The target is a LytTR family transcriptional regulator from Eubacteriales.

Target sequence: MKVSVIRPSSDEEDEIIFRCHTLSDDMDRLIHRLRYGEIKFAGYDEHGICTIAASDIYYFEAVDNKVFAYCKQSVYEVKERLYQLEEVIEELPFMRISKSMIVNIGKILHISPALGGRFEAVLENDEKVIISRLYVPILKNKFGVR

Starting minibinder: MRLRTLEDLARFFGVRRFRRRRGREAIIRFRSRGDIIPVEVDEAQAEEILRRLLEAYGSAEDPEAALEEFAADPERVRELVAEVREEVR

Backbone model:
């Protein structure tokens, strides 16, 4: 990939131009960050409140009336409920995959069929998550699978 | 995979350990083929849960299948967790 920086004339606005044969997932994430900034969440750990970048989160999971954000090596409680998180993440590469879980689609390595009309996704950290039957059609539409 | 130690069971159930202001906690993911039942407990409770499961199923002919059958029954999972929560701290 080639990167060029060109100074415009004094009467032109600054601009960023993407010249791509196709939009890769990485390029799409960059465009989202340029348009919207990186969304962050308040997480709770042993030190109190910290900020967690959306791009660091593998999934959110509801456990015993609490919600946890799982990062590569760490786990944080968040105060939002899953339905509240869905509103914040609407423009992000996250997807509800069951009544208890929202996954970062950008962290999925591959998906495969599982028993009972479900699917299994393997994440970049080798964790496995289950897409409930009700959410499988939504997942297939996201990946362009018919 | 052989299931002889508490760490073997922790790997089998994908246990995630972390620290909160109130102490060390764990999430145990009781998994069966197509379902996951996640449970949050403190670290001592997590060790006791794993110890009881290892004692009950570690010597089975197929320990992984026995653990999956256990995890497939949400009421048995809830009963074990409730017992340990009451008996440990």
């Amino acid at each position: 990939m080639k990167v060029s920086v060109i100074r415009p004339s004094s009467d032109e606005e600054d601009e960023i131009i993407f010249r791509c044969h196709t939009l890769s997932d990485d390029m799409d994430r960059l465009i989202h960050r340029l348009r919207y900034g990186e969304i962050k969440f308040a997480g709770y750990d042993e030190h109190g409140i910290c900020t967690i970048a959306a791009s660091d989160i593998y999934y959110f999971e509801a456990v015993d009336n609490k919600v946890f954000a799982y990062c590569k090596q760490s786990v944080y409680e968040v105060k939002e409920r899953l339905y509240q998180l869905e509103e914040v993440i609407e423009e992000l590469p996250f997807m509800r995959i069951s009544k208890s879980m929202i996954v970062n689609i950008g962290k999925i390595l591959h998906i495969s069929p599982a028993l009972g009309g479900r699917f299994e996704a393997v994440l970049e950290n080798d964790e496995k998550v289950i897409i409930s039957r009700l959410y499988v059609p939504i997942l297939k539409n996201k990946f362009g699978v018919r | 995979m052989r299931l002889r130690t508490l760490e073997d069971l922790a790997r089998f159930f994908g246990v995630r350990r972390f620290r909160r202001r109130r102490g060390r906690e764990a999430i145990i993911r009781f998994r069966s083929r197509g379902d996951i039942i996640p449970v949050e407990v403190d670290e001592a409770q997590a060790e006791e849960i794993l110890r009881r499961l290892l004692e009950a199923y570690g010597s089975a002919e197929d320990p992984e299948a026995a653990l999956e059958e256990f995890a497939a029954d949400p009421e048995r999972v809830r009963e074990l967790v409730a017992e340990v929560r009451e008996e440990v701290r």

All structures and binding outcomes here came from prediction, and none was measured.

## Variant 1: R21S, R29G, R85Q

The R21S/R29G/R85Q form was predicted to perform far worse than the starting parent sequence and had no reliable pose. In the parent, loop residue R21 lay against target E46, strand residue R29 engaged target Y59 and E61, and helix residue R85 paired with target D64. Removing three arginines probably spoiled the match to these acidic groups.

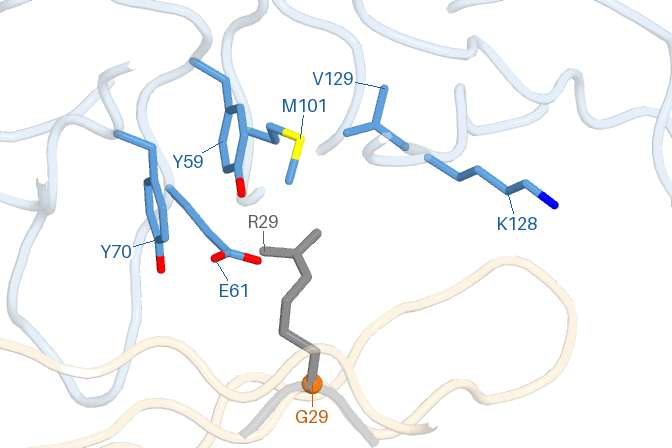
R29G laid onto the parent's pose near target Y59 and E61, with the old side chain gray, the new orange and target residues blue. In every panel, a dashed line is a polar contact in that particular model; the discussion ignores those that don't recur across predictions.

## Variant 2: R21K, P38E, E40Q

Calculations indicated that R21K, P38E and E40Q together strongly disfavored complex formation, leaving no dependable pose. On the parent's third strand, P38 rested on target E61 and V63, while E40 paired with target K66. Placing a glutamate beside target E61 may have caused repulsion, though that change was not isolated.

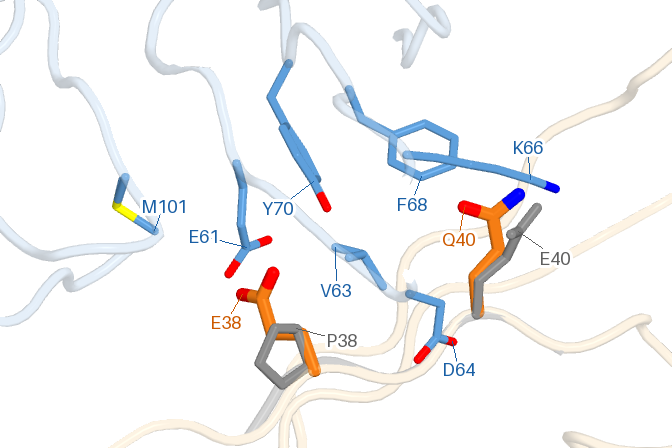
E40Q and P38E laid onto the parent's pose, with target E61, V63, K66 and F68.

## Variant 3: R21M, D35F

With R21M and D35F, the modelled interface was likely far worse than the parent's. The binder's placement became uncertain. Phenylalanine could not keep the salt bridge from strand residue D35 to target R118, and methionine removed a positive charge beside target E46. Either loss could have mattered.

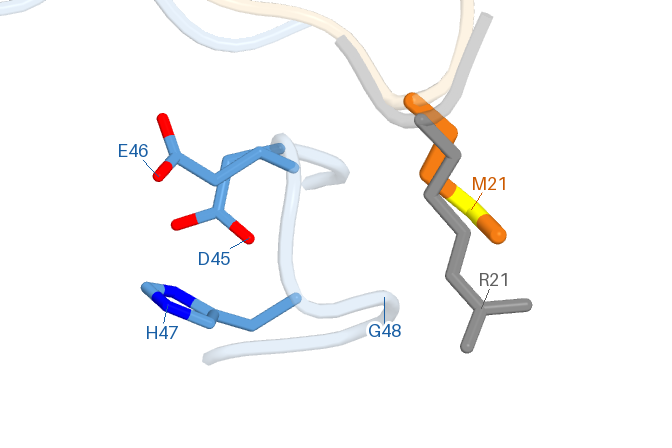
R21M beside target D45, E46, H47 and G48.

## Variant 4: R29D

The predicted effect of R29D alone was much weaker binding, with no credible pose. Binder R29 had packed against and hydrogen-bonded to target Y59 while forming a salt bridge with target E61. Aspartate is shorter and oppositely charged, so it probably traded those interactions for repulsion.

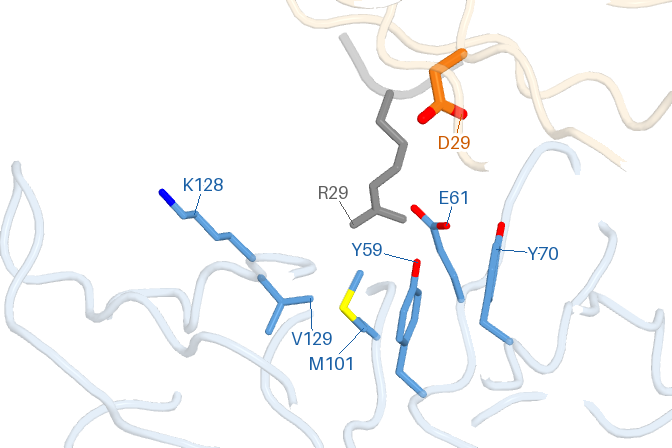
R29D among target Y59, E61, Y70 and K128.

## Variant 5: R29G, I36L, R85E

The computed effect of R29G, I36L and R85E on binding was strongly negative, and the pose was unresolved. Glycine again removed the side chain reaching target Y59 and E61. Binder E85 put an acid where arginine had paired with target D64, and L36 reshaped a strand residue touching target I130. Their contributions could not be separated.

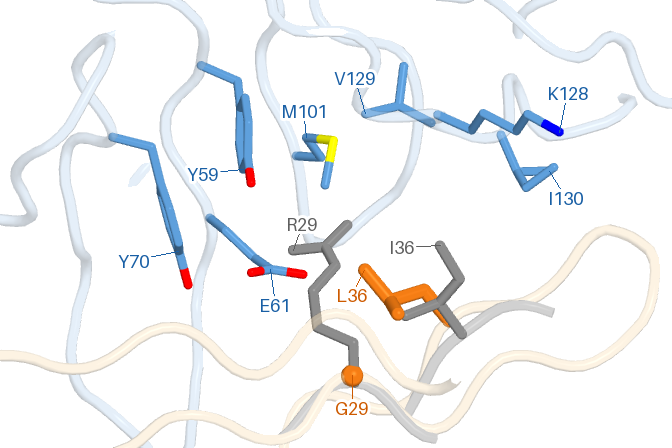
R29G and I36L laid onto the parent's pose, near target Y59, E61 and I130.

## Variant 6: F18Y, R22Y, R85E

With F18Y, R22Y and R85E, the target was expected to be held more weakly. No trustworthy pose emerged. Binder F18, on the first strand, had packed against target F68 and V75, where an added hydroxyl might fit poorly. R22Y removed a loop charge near target K66, but any relief was apparently outweighed, perhaps partly by R85E facing target D64.

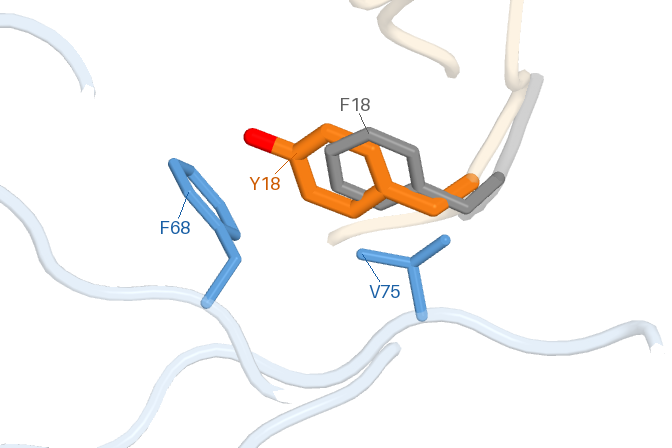
F18Y against target F68 and V75.

## Variant 7: G14Q

The G14Q form was predicted to outperform the starting design and became the parent sequence. This loop glycine had made no lasting target contact. Glutamine packed against target E127 and hydrogen-bonded to the backbone of target K128. The added foothold apparently outweighed a lost hydrogen bond between the binder's E40 backbone and target D64.

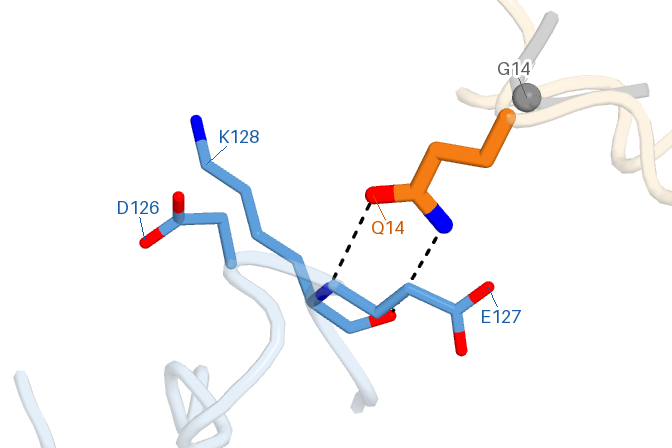
G14Q beside target D126, E127 and K128.

## Variant 8: I27E, G34E, E40Q

Calculations indicated that I27E, G34E and E40Q heavily disfavored the complex, which had no reliable arrangement. Binder I27, on the second strand, had covered target F68 and Y70, an aromatic patch probably unsuited to a carboxylate. G34E may also have strained the loop whose backbone bonded to target R118, and E40Q removed a charge beside target K66.

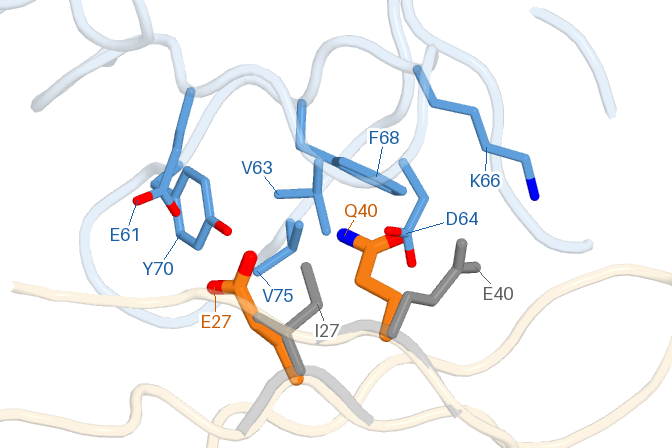
E40Q and I27E laid onto the parent's pose, with target K66, F68 and Y70.

## Variant 9: Q14D, V39F

For Q14D with V39F, the computed interface was likely worse than the parent's. Binder D14 lost glutamine's contacts with target E127 and K128, plausibly because it is shorter and shares the glutamate's charge. Binder strand position 39 only grazed the target as either valine or phenylalanine, offering little apparent compensation.

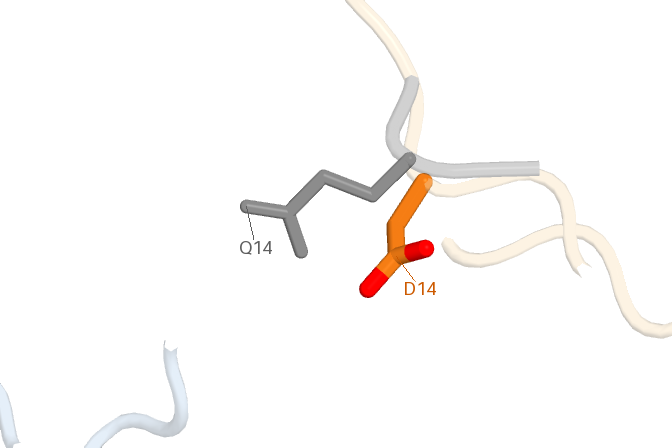
Q14D with the old binder laid onto the new pose and no target residue close enough to draw.

## Variant 10: R16Q

R16Q was predicted to make binding much weaker. From the first strand, binder R16 had packed against target Y70 and V75, hydrogen-bonded to the backbone of target C71 and S74, and formed a salt bridge with target E127. Glutamine managed only the Y70 contact and a hydrogen bond to E127, suggesting that it lacked the necessary reach and charge.

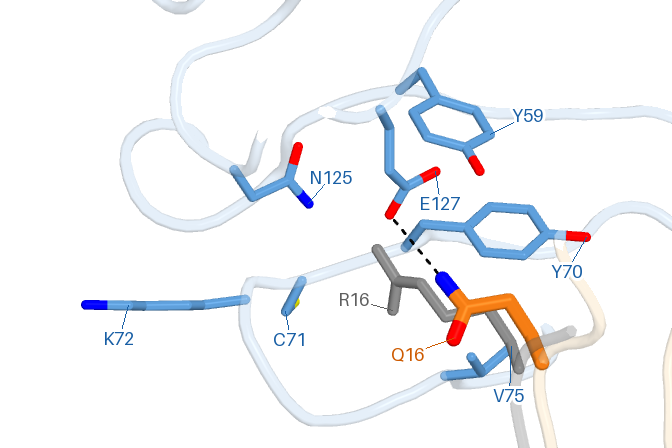
R16Q among target Y70, C71, V75 and E127.

## Variant 11: Q14W, R29I, I36E

The modelled effect of Q14W, R29I and I36E on binding was sharply negative, with no convincing pose. Isoleucine could not reproduce binder R29's salt bridge to target E61, consistent with the earlier losses there. The bulky tryptophan near target E127, or the new acid near target V129 and I130, may also have contributed.

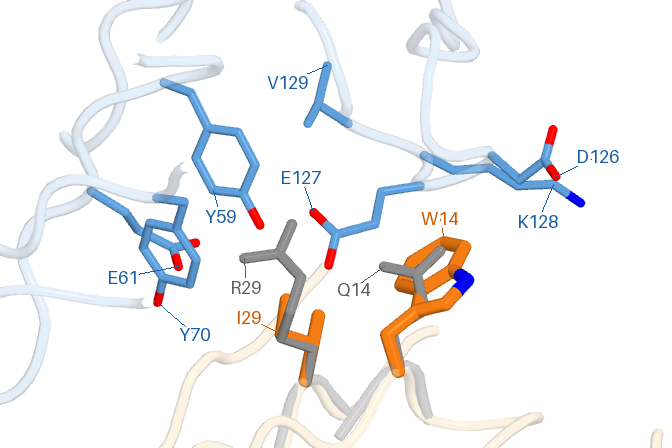
R29I and Q14W laid onto the parent's pose, near target Y59, E61, E127 and K128.

## Variant 12: R19Y, P38I

With R19Y and P38I, the target was expected to be held far more weakly, and the binder could not be placed with confidence. Strand residue R19 had engaged target E46 through packing, a backbone hydrogen bond and a salt bridge. Tyrosine lacks that charge, while branched isoleucine may have fitted poorly where proline met target E61 and V63.

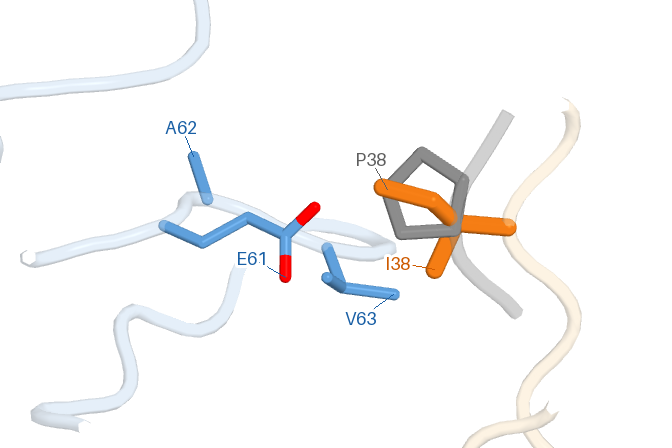
P38I beside target E61, A62 and V63.

## Variant 13: R20S, I36Q

The R20S/I36Q form performed better than the parent sequence in the predictions, and both changes were kept. Binder loop residue R20 had paired with target E77 but also sat near the positive target K66. Serine gave up both and only brushed target D45 and E46. Binder Q36 still packed against target I130, though no longer target V129. Reduced repulsion might have helped, but the contacts did not clearly explain the gain.

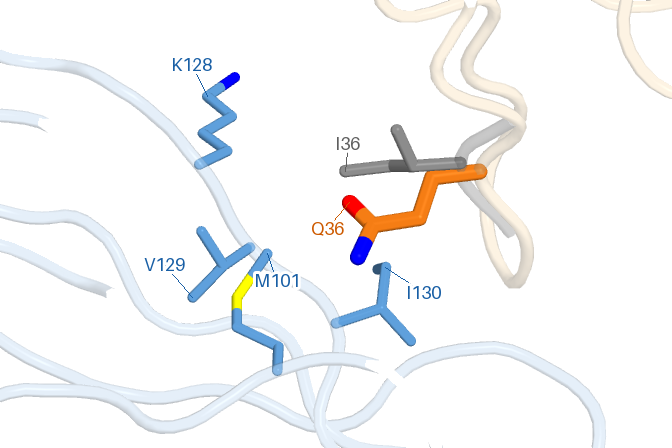
I36Q near target M101, K128, V129 and I130.

## Variant 14: D35E, D42S, F70W

Calculations indicated that D35E, D42S and F70W favored complex formation, so all three were carried forward. By this stage binder D35 only skimmed target R118, whereas the longer glutamate packed against it and formed a salt bridge. That offered a plausible explanation. Binder strand position 42 and helix position 70 made no persistent target contact before or after, but could have acted indirectly.

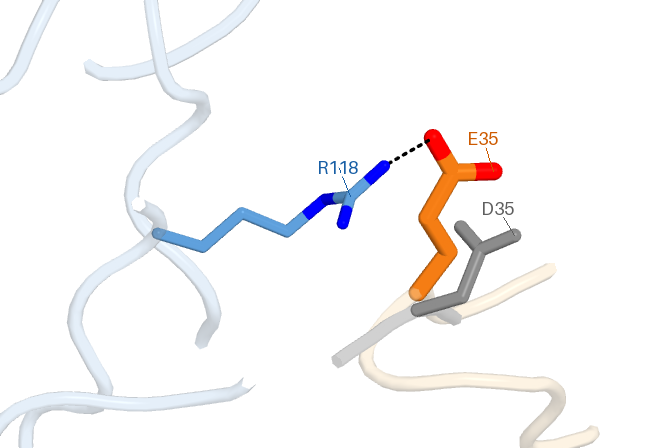
D35E beside target R118.

## Variant 15: I27M, E35D, E40H

With I27M, E35D and E40H, the predicted interface was likely better, making this the new parent sequence. Flexible binder M27 kept target F68 and Y70 and also reached target V63. Binder H40 stayed against target F68, giving up a salt bridge to target K66 but removing a negative charge near target D64. Either change could have helped. The restored D35 kept the salt bridge to target R118, so glutamate's extra length was apparently unnecessary here.

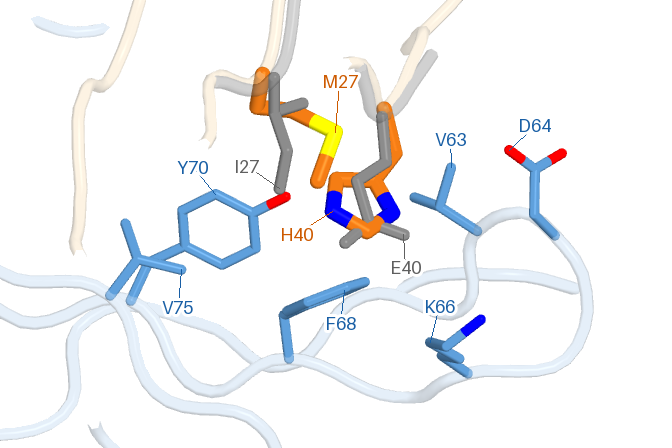
E40H and I27M with target V63, D64, K66, F68 and Y70.

## Variant 16: R16L

The expected effect of R16L was much weaker binding, and the parent sequence was retained. Leucine preserved packing against target Y70 and V75 but lost the salt bridge to target E127 and the hydrogen bonds to the backbone of target C71, Q73 and S74. Binder Q14 also lost its packing. Together with R16Q, this suggested that the site depended on arginine's charged, hydrogen-bonding tip.

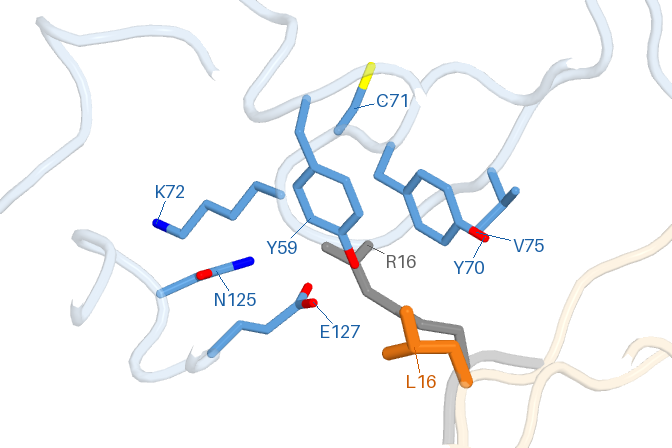
R16L among target Y70, C71, V75 and E127.

## The resulting design and what the target favored

The best design was variant 15, predicted to be far better than the start and modelled with a confident interface. It carried G14Q, R20S, I27M, I36Q, E40H, D42S and F70W.

Final sequence: MRLRTLEDLARFFQVRRFRSRRGREAMIRFRSRGDQIPVHVSEAQAEEILRRLLEAYGSAEDPEAALEEWAADPERVRELVAEVREEVR

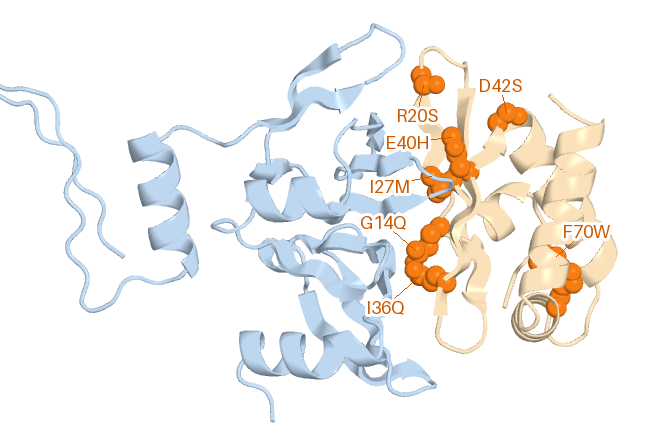
The whole final complex, with the target pale blue, the binder pale orange and side chains that differ from the start as orange spheres.

Single changes gave the clearest lessons. The predictions favored arginine at binder position 16, joining target E127 to the backbone around target C71, and arginine at 29, facing target Y59 and E61. They also favored glutamine at 14, reaching target E127 and K128.

Evidence elsewhere came from combined changes and was less certain. The preferred binder covered the target's V63, F68, Y70 and V75 patch with nonpolar F18, M27 and P38, flanked by H40. Around that patch, it placed an acid at 35 against target R118, glutamine at 36 against target I130, R19 and R21 by target E46, and R85 by target D64.

The predictions argued against replacing binder R16 or R29 and, more tentatively, against acids at binder positions 14, 27, 36, 38 and 85, where they would face acidic or hydrophobic target surface.